# Mutating a minibinder against Cofilin-2-like

The target is Cofilin-2-like, from Syngnathidae.

Target sequence: MSSGVKVDGAIPILFNSMKFKNTPKVAFFRISDDGKSIIVDEDRQIMPCEKDPYGAFIKMLPSDDCRYIVFDVAYGTKESGDKTQLLFIAWAPEDAPIKCKMVHASSKDYIKKELGLENEWDLHDMADAMNIREMGAKLKGALCVEGRELGCQ

Starting binder sequence: NEILEELRKLYEKVKDKNPSQEEIIEYLRKMKELFEAYVIEMEGKDIDAVILYYTAREFHKAAVKHPKKGRKFYLRRLMELLEELRKFVQ

This is the structural model for those sequences.
Amino acid sequence: MSSGVKVDGAIPILFNSMKFKNTPKVAFFRISDDGKSIIVDEDRQIMPCEKDPYGAFIKMLPSDDCRYIVFDVAYGTKESGDKTQLLFIAWAPEDAPIKCKMVHASSKDYIKKELGLENEWDLHDMADAMNIREMGAKLKGALCVEGRELGCQ
Amino acid sequence: NEILEELRKLYEKVKDKNPSQEEIIEYLRKMKELFEAYVIEMEGKDIDAVILYYTAREFHKAAVKHPKKGRKFYLRRLMELLEELRKFVQ
Repeated sequence: MSSGVKVDGAIPILFNSMKFKNTPKVAFFRISDDGKSIIVDEDRQIMPCEKDPYGAFIKMLPSDDCRYIVFDVAYGTKESGDKTQLLFIAWAPEDAPIKCKMVHASSKDYIKKELGLENEWDLHDMADAMNIREMGAKLKGALCVEGRELGCQ
Repeated sequence: NEILEELRKLYEKVKDKNPSQEEIIEYLRKMKELFEAYVIEMEGKDIDAVILYYTAREFHKAAVKHPKKGRKFYLRRLMELLEELRKFVQ
């Protein structure tokens, strides 16, 4: 049984654009004000022309509210320097109201299933989000991610 | 209801504790299990219980997967969830 929260119809449409048209580069989603739907965060999208998508993503994370995010991550491996993967990210910062964190936590699996995304990166503070090595760990064989070398072991 | 009584007992046990990080993980696990049992008994019809189950599950998972965030981090989460547990059983 899910939380009863519905995924707004605009979300699969936007996600298909990310999959098949490679735009936007990053999409943010949020729980609606009435708590009953997951909707597109229209004010938080990053387009493919963005010079530093990861840096922009970091700047867009609200300090006191939750988001779901799909990031079309560019990464390189030993075999290929130009791979991409759609990564589901759950942002639930400690300063968000507990009720918001609860609805966010309980709705996460439902939106992941609706988008067909199994892998996820769970974030709870800015230190986690700024740790590019943690993002890289979600990407099999990644040696660089969004233009950053992963470095340490 | 026996599961609600177990949840009340858990609240009363934990509210006065100064738990270690390992104890916090165990309390989150117990909350997850009791809320799950209650959700099953109520056939998923108690939406507040469903939300509490998933919250406890996510908090427990984070505490197991990311222990280096430390005791203060997980204690804050435990206390927030404990307040919601109090409201649910009272």

Every structure and binding effect described here is a computer prediction, not a measurement.

## Design 1: E43L

The first template, meaning the best design so far, is the starting binder. Its loop residue E43 has no stable contact with the target. Does E43L favour binding or disfavour it?

Prediction: It disfavours binding. The leucine variant cannot be placed reliably on the target, so its contacts offer no explanation. E43 stays.

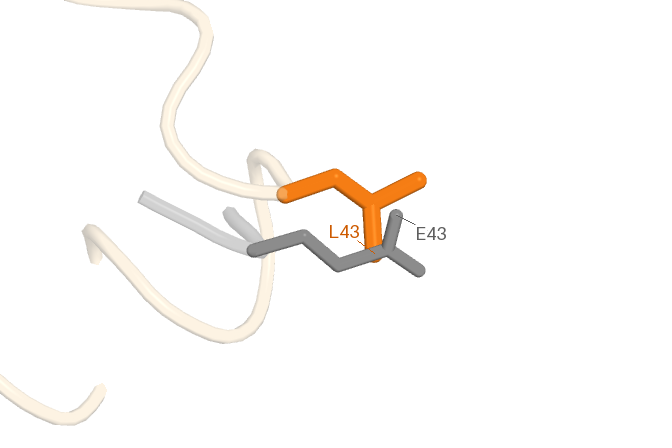
E43L, with no target residue near enough to draw; close-ups show old side chains in gray, new ones in orange and target residues in blue. Here and below, any dashes link polar atoms that lie close in one sampled model; the discussion ignores those that don't recur across predictions.

## Design 2: K65E

K65, on the binder's helix 3, has no consistent partner on the target. Does reversing its charge with K65E help, hurt or make no difference?

Prediction: It helps greatly, and this design becomes the template. E65 has no consistent partner either. Elsewhere, binder I47 now meets target S3, binder A62 replaces F73 against target H124, and binder E58 is no longer close to the negative target D109. These shifts may contribute, but no direct contact explains the gain.

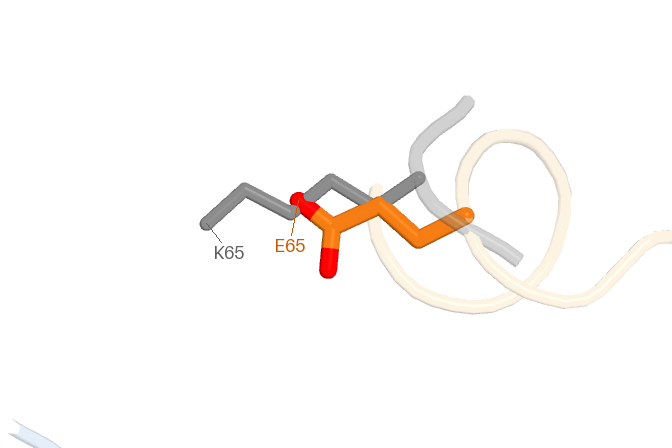
K65E, with no target residue close enough to show.

## Design 3: A62L

Binder A62, on helix 3, rests against target H124. Does the larger side chain of A62L strengthen binding?

Prediction: No, binding gets much weaker. Leucine still touches target H124, but binder R77 stops packing against that histidine, and binder I47 loses target S3. The extra bulk probably crowds a spot that suits alanine, which is kept.

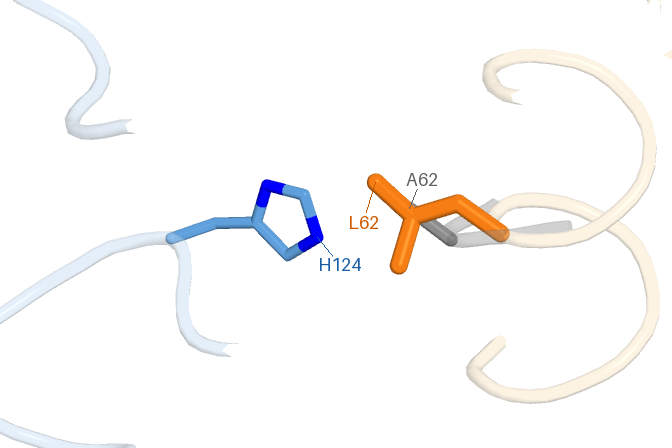
A62L beside target H124.

## Design 4: Y54F

Binder Y54, on helix 3, lies against target M1 and S106 and hydrogen-bonds to the M1 backbone. Does removing its hydroxyl with Y54F loosen the binder's hold?

Prediction: No, the hold is about the same. Phenylalanine keeps both packing contacts, although the hydrogen bond goes, as does the contact between binder I47 and target S3. The ring seems to matter more than the hydroxyl. The template retains Y54.

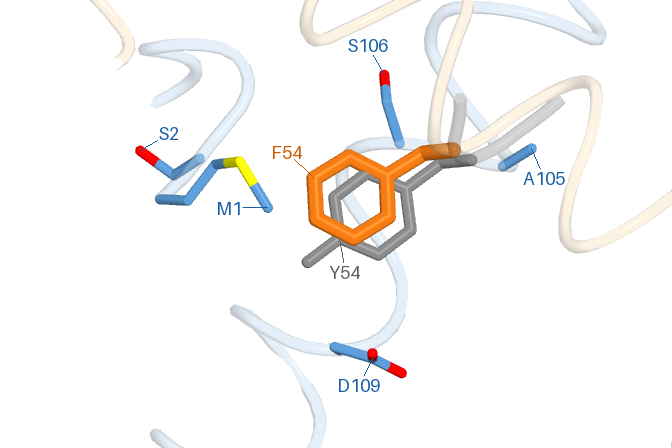
Y54F among target M1, S2, A105, S106 and D109.

## Design 5: E84V

On helix 4, binder E84 forms a salt bridge with target K99 and touches M102. How does E84V compare with the template in affinity?

Prediction: It falls far short, so E84 stays. Valine makes nonpolar contacts with target I98 and M102, but these apparently cannot replace a negative charge near the lysine.

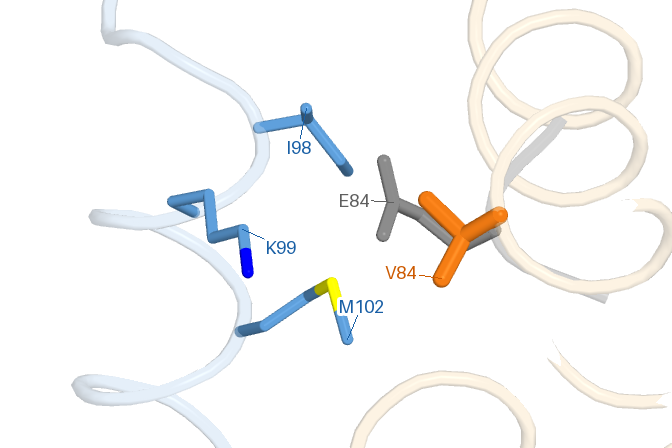
E84V with target I98, K99 and M102.

## Design 6: F73K

Binder F73, on helix 4, sits against target E94. Does F73K favour binding or disfavour it?

Prediction: It disfavours binding. Lysine gains a salt bridge with target D125, but target H124 loses both its contact with binder A62 and its hydrogen bond with binder R77. The new charge pair probably does not repay the loss of the ring and the disturbance nearby. F73 is kept.

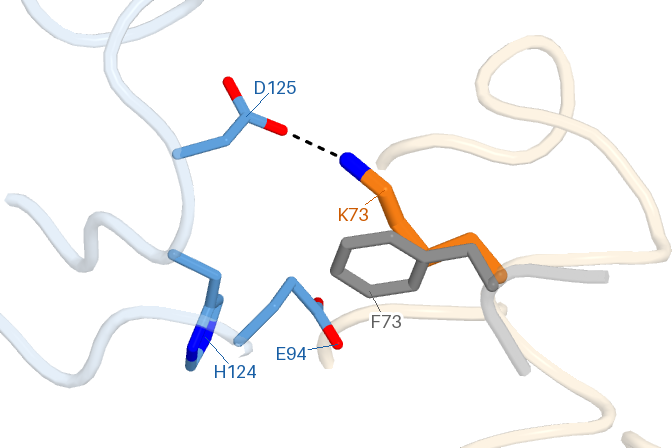
F73K near target E94, H124 and D125.

## Design 7: R57T

From helix 3, binder R57 makes a salt bridge with target D109. Is R57T helpful, harmful or neutral?

Prediction: It is harmful, and R57 remains. Threonine makes no lasting target contact, and binder I47 parts from target S3. The likely cost is the salt bridge, which a short, uncharged side chain cannot form.

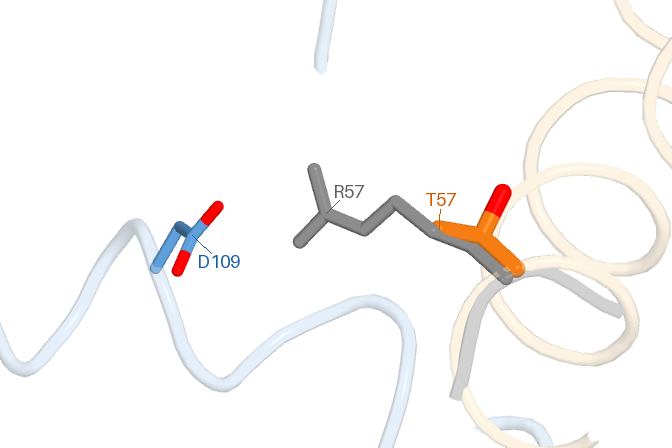
R57T alongside target D109.

## Design 8: E84Q

Binder E84 pairs with target K99 and leans on M102. Does E84Q, which keeps roughly the same shape without the charge, strengthen binding?

Prediction: No, binding is far weaker. Glutamine still touches target M102 but forms no salt bridge. Binder V50, I51 and A62 also lose their contacts with target M1, S3 and H124, respectively, and binder E58 again lies near target D109. Because the shape changes so little, charge is probably what matters. E84 stays.

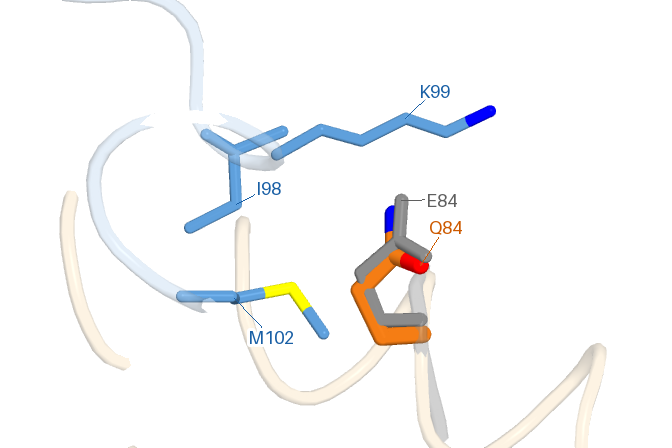
E84Q beside target I98, K99 and M102.

## Design 9: E58D

Binder E58, on helix 3, touches target A105 and forms a salt bridge with K108, but it also lies near the target's negative D122. Does shortening it with E58D reduce the binder's hold?

Prediction: No, the hold becomes firmer, and E58D joins K65E in the template. Aspartate keeps both favourable contacts and is no longer close to target D122, so it plausibly preserves attraction while easing repulsion. Meanwhile, binder R57 replaces K61 as a like charge near target K108.

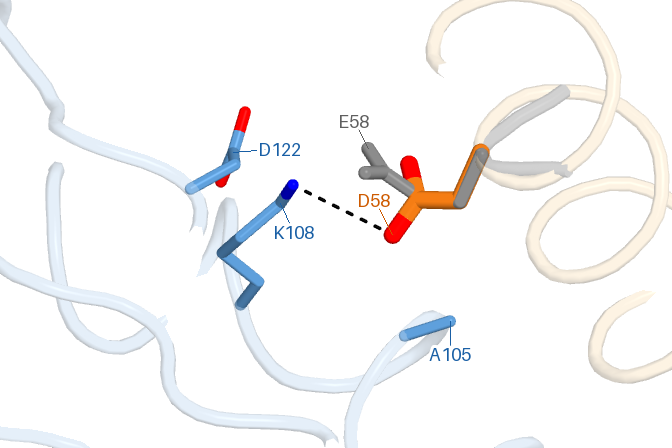
E58D with target A105, K108 and D122.

## Design 10: A62L

With D58 in place, binder A62 still touches target H124. How does the affinity of A62L compare with that of this updated template?

Prediction: It is much lower. Leucine keeps the histidine contact, but binder K61 loses its salt bridge with target E120, and binder K69 no longer touches target H124. Binder R57 does move clear of the positive target K108, apparently to little benefit. Both tests of leucine suggest that room is limited here, and A62 is kept.

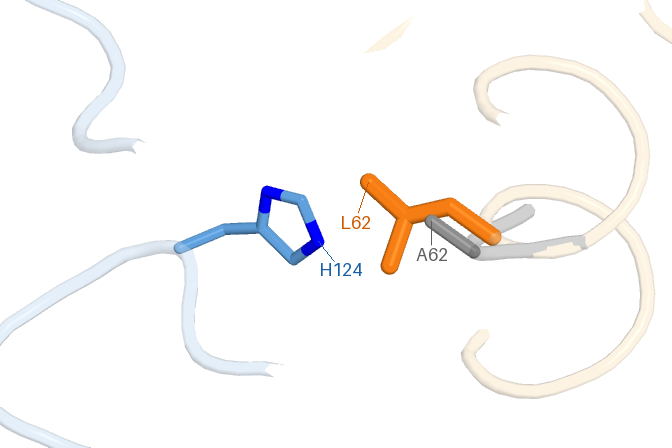
A62L next to target H124.

## Design 11: K61E

Binder K61, on helix 3, forms salt bridges with target E120 and D122. Does K61E favour binding or disfavour it?

Prediction: It disfavours binding, so K61 remains. Glutamate finds no stable partner, presumably because the acidic residues that attract a lysine repel it.

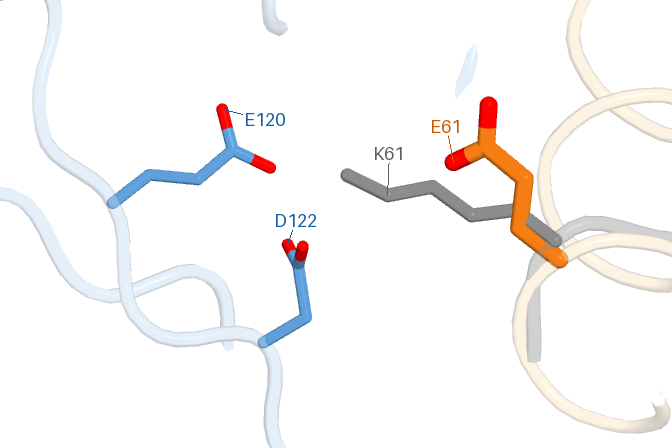
K61E near target E120 and D122.

## Design 12: E84M

In the current template, binder E84 lies against target I98 and M102, without a steady salt bridge to K99. Does E84M help, hurt or leave binding alone?

Prediction: It hurts. Methionine touches the same residues, while binder K69 loses contact with target H124. The local contacts do not explain the drop, though the valine and glutamine results also fit a preference for negative charge near target K99. The template keeps E84.

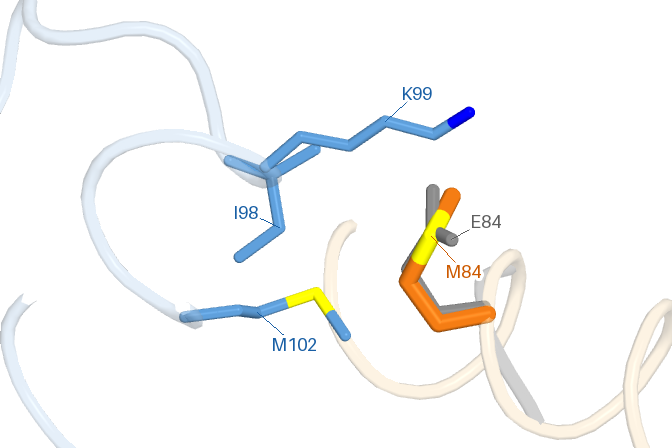
E84M among target I98, K99 and M102.

## Design 13: H66R

Binder H66, in the loop after helix 3, only grazes target H124 and E134. Does H66R strengthen binding?

Prediction: Yes, binding gets stronger, and H66R enters the template. Arginine hydrogen-bonds to the backbone of target D122, lies against D128 and forms salt bridges with D128 and E134. Its length and positive charge seem to suit this acidic patch, outweighing a lost contact between binder K69 and target H124.

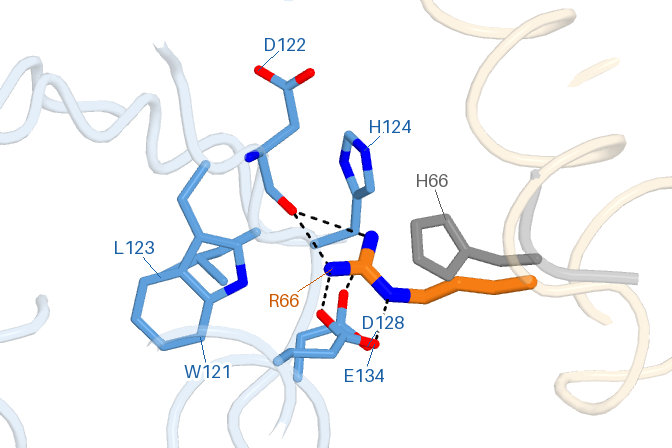
H66R with target W121, D122, L123, H124, D128 and E134.

## Design 14: E80V

Binder E80, on helix 4, rests on target I98 and forms a salt bridge with K101. Does E80V weaken the binder's hold?

Prediction: Yes, the hold is greatly reduced. The binder settles in a different orientation, with V80 against target G9 and I13. This suggests that the glutamate helps to position the binder, and it stays.

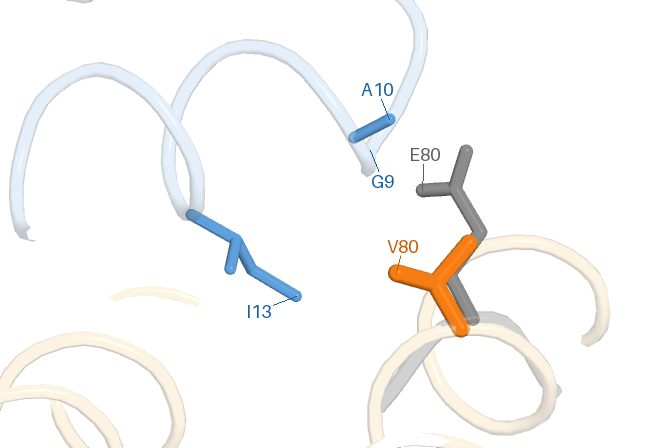
E80V with target G9, A10 and I13, the template binder overlaid on the variant's pose.

## Design 15: K69A

The binder's loop residue K69 makes salt bridges with target D125 and D128. How does K69A measure up to the template in affinity?

Prediction: It falls far below it. Alanine has no lasting target contact, and the lost salt bridges probably outweigh any relief from binder R57 moving away from target K108. K69 is retained.

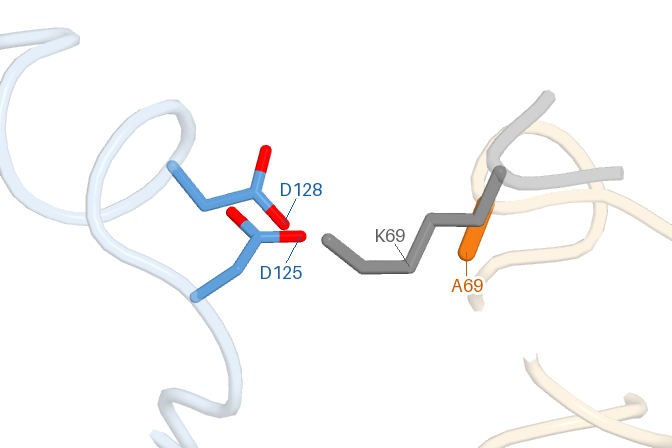
K69A beside target D125 and D128.

## Design 16: R66Y

Binder R66 pairs with target D128 and E134 and hydrogen-bonds to the D122 backbone. Does R66Y favour binding or disfavour it?

Prediction: It strongly disfavours binding. Tyrosine merely brushes target D122, and binder R57 again shifts away from target K108. A large side chain without positive charge appears insufficient here, so R66 stays.

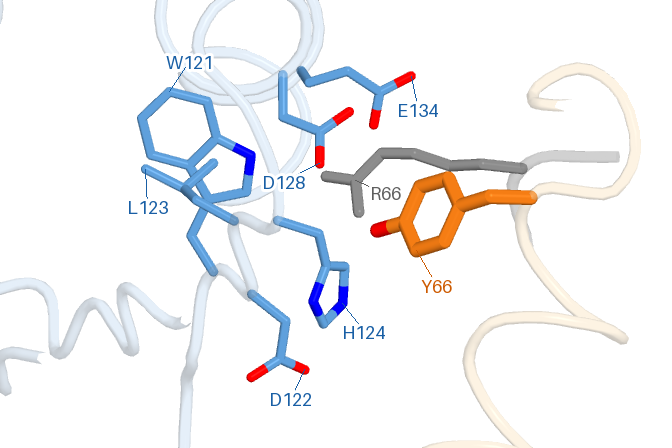
R66Y near target residues including D122, H124, D128 and E134.

## Design 17: R66K

R66K exchanges one positive side chain for another where the binder's arginine engages target D122, D128 and E134. Is it helpful, harmful or neutral?

Prediction: It is roughly neutral, and the template keeps R66. Lysine reproduces the arginine's contacts and also touches target H124, while binder R76 lets go of target E94. Together with the histidine and tyrosine results, this points to reach and positive charge as the useful features.

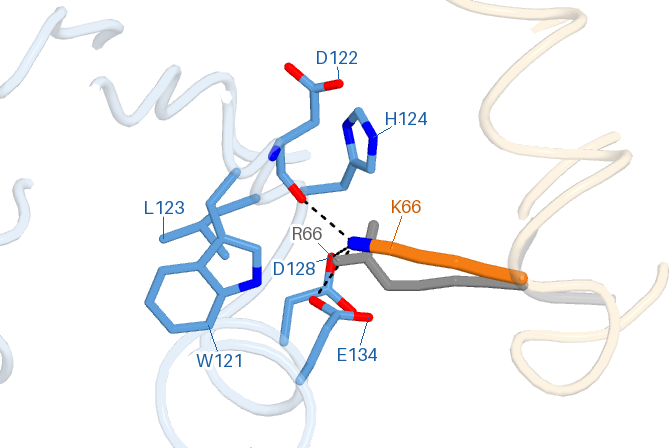
R66K among target residues including D122, H124, D128 and E134.

## The final design: E58D+K65E+H66R

The best design overall carries E58D+K65E+H66R. It is predicted to bind far better than the starting binder, and its interface is modelled with confidence.

Final binder sequence: NEILEELRKLYEKVKDKNPSQEEIIEYLRKMKELFEAYVIEMEGKDIDAVILYYTARDFHKAAVERPKKGRKFYLRRLMELLEELRKFVQ

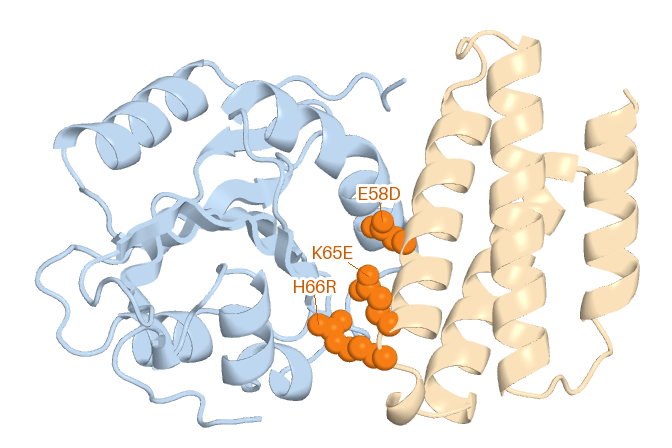
The whole final complex, with the target in pale blue, the binder in pale orange and the side chains of E58D+K65E+H66R as orange spheres.

## What this target wants from a binder

The predictions favour charges matched to each patch of the target. Binder R57 and K61 supply positive charge to target D109, E120 and D122. In the binder's loop, K69 and an arginine or lysine at 66 reach target D125, D128 and E134. Negative charge is favoured opposite the target's lysines: a short aspartate at binder position 58 for K108, and glutamates at 80 and 84 for K101 and K99. Glutamate is also strongly preferred to lysine at binder position 65, for reasons the contacts leave unclear.

Packing completes the modelled interface. Binder position 54 accepts tyrosine or phenylalanine against target M1 and S106, position 62 prefers alanine to leucine, and position 73 prefers phenylalanine to lysine. Binder I51, L52, T55 and F59 cover target M102 and I98, though no mutation tests them.

The predictions argue against removing or reversing the matched charges, even in exchange for nonpolar contact, and against leucine at binder positions 43 and 62. They also suggest judging a new salt bridge by the contacts it displaces as well as the one it makes.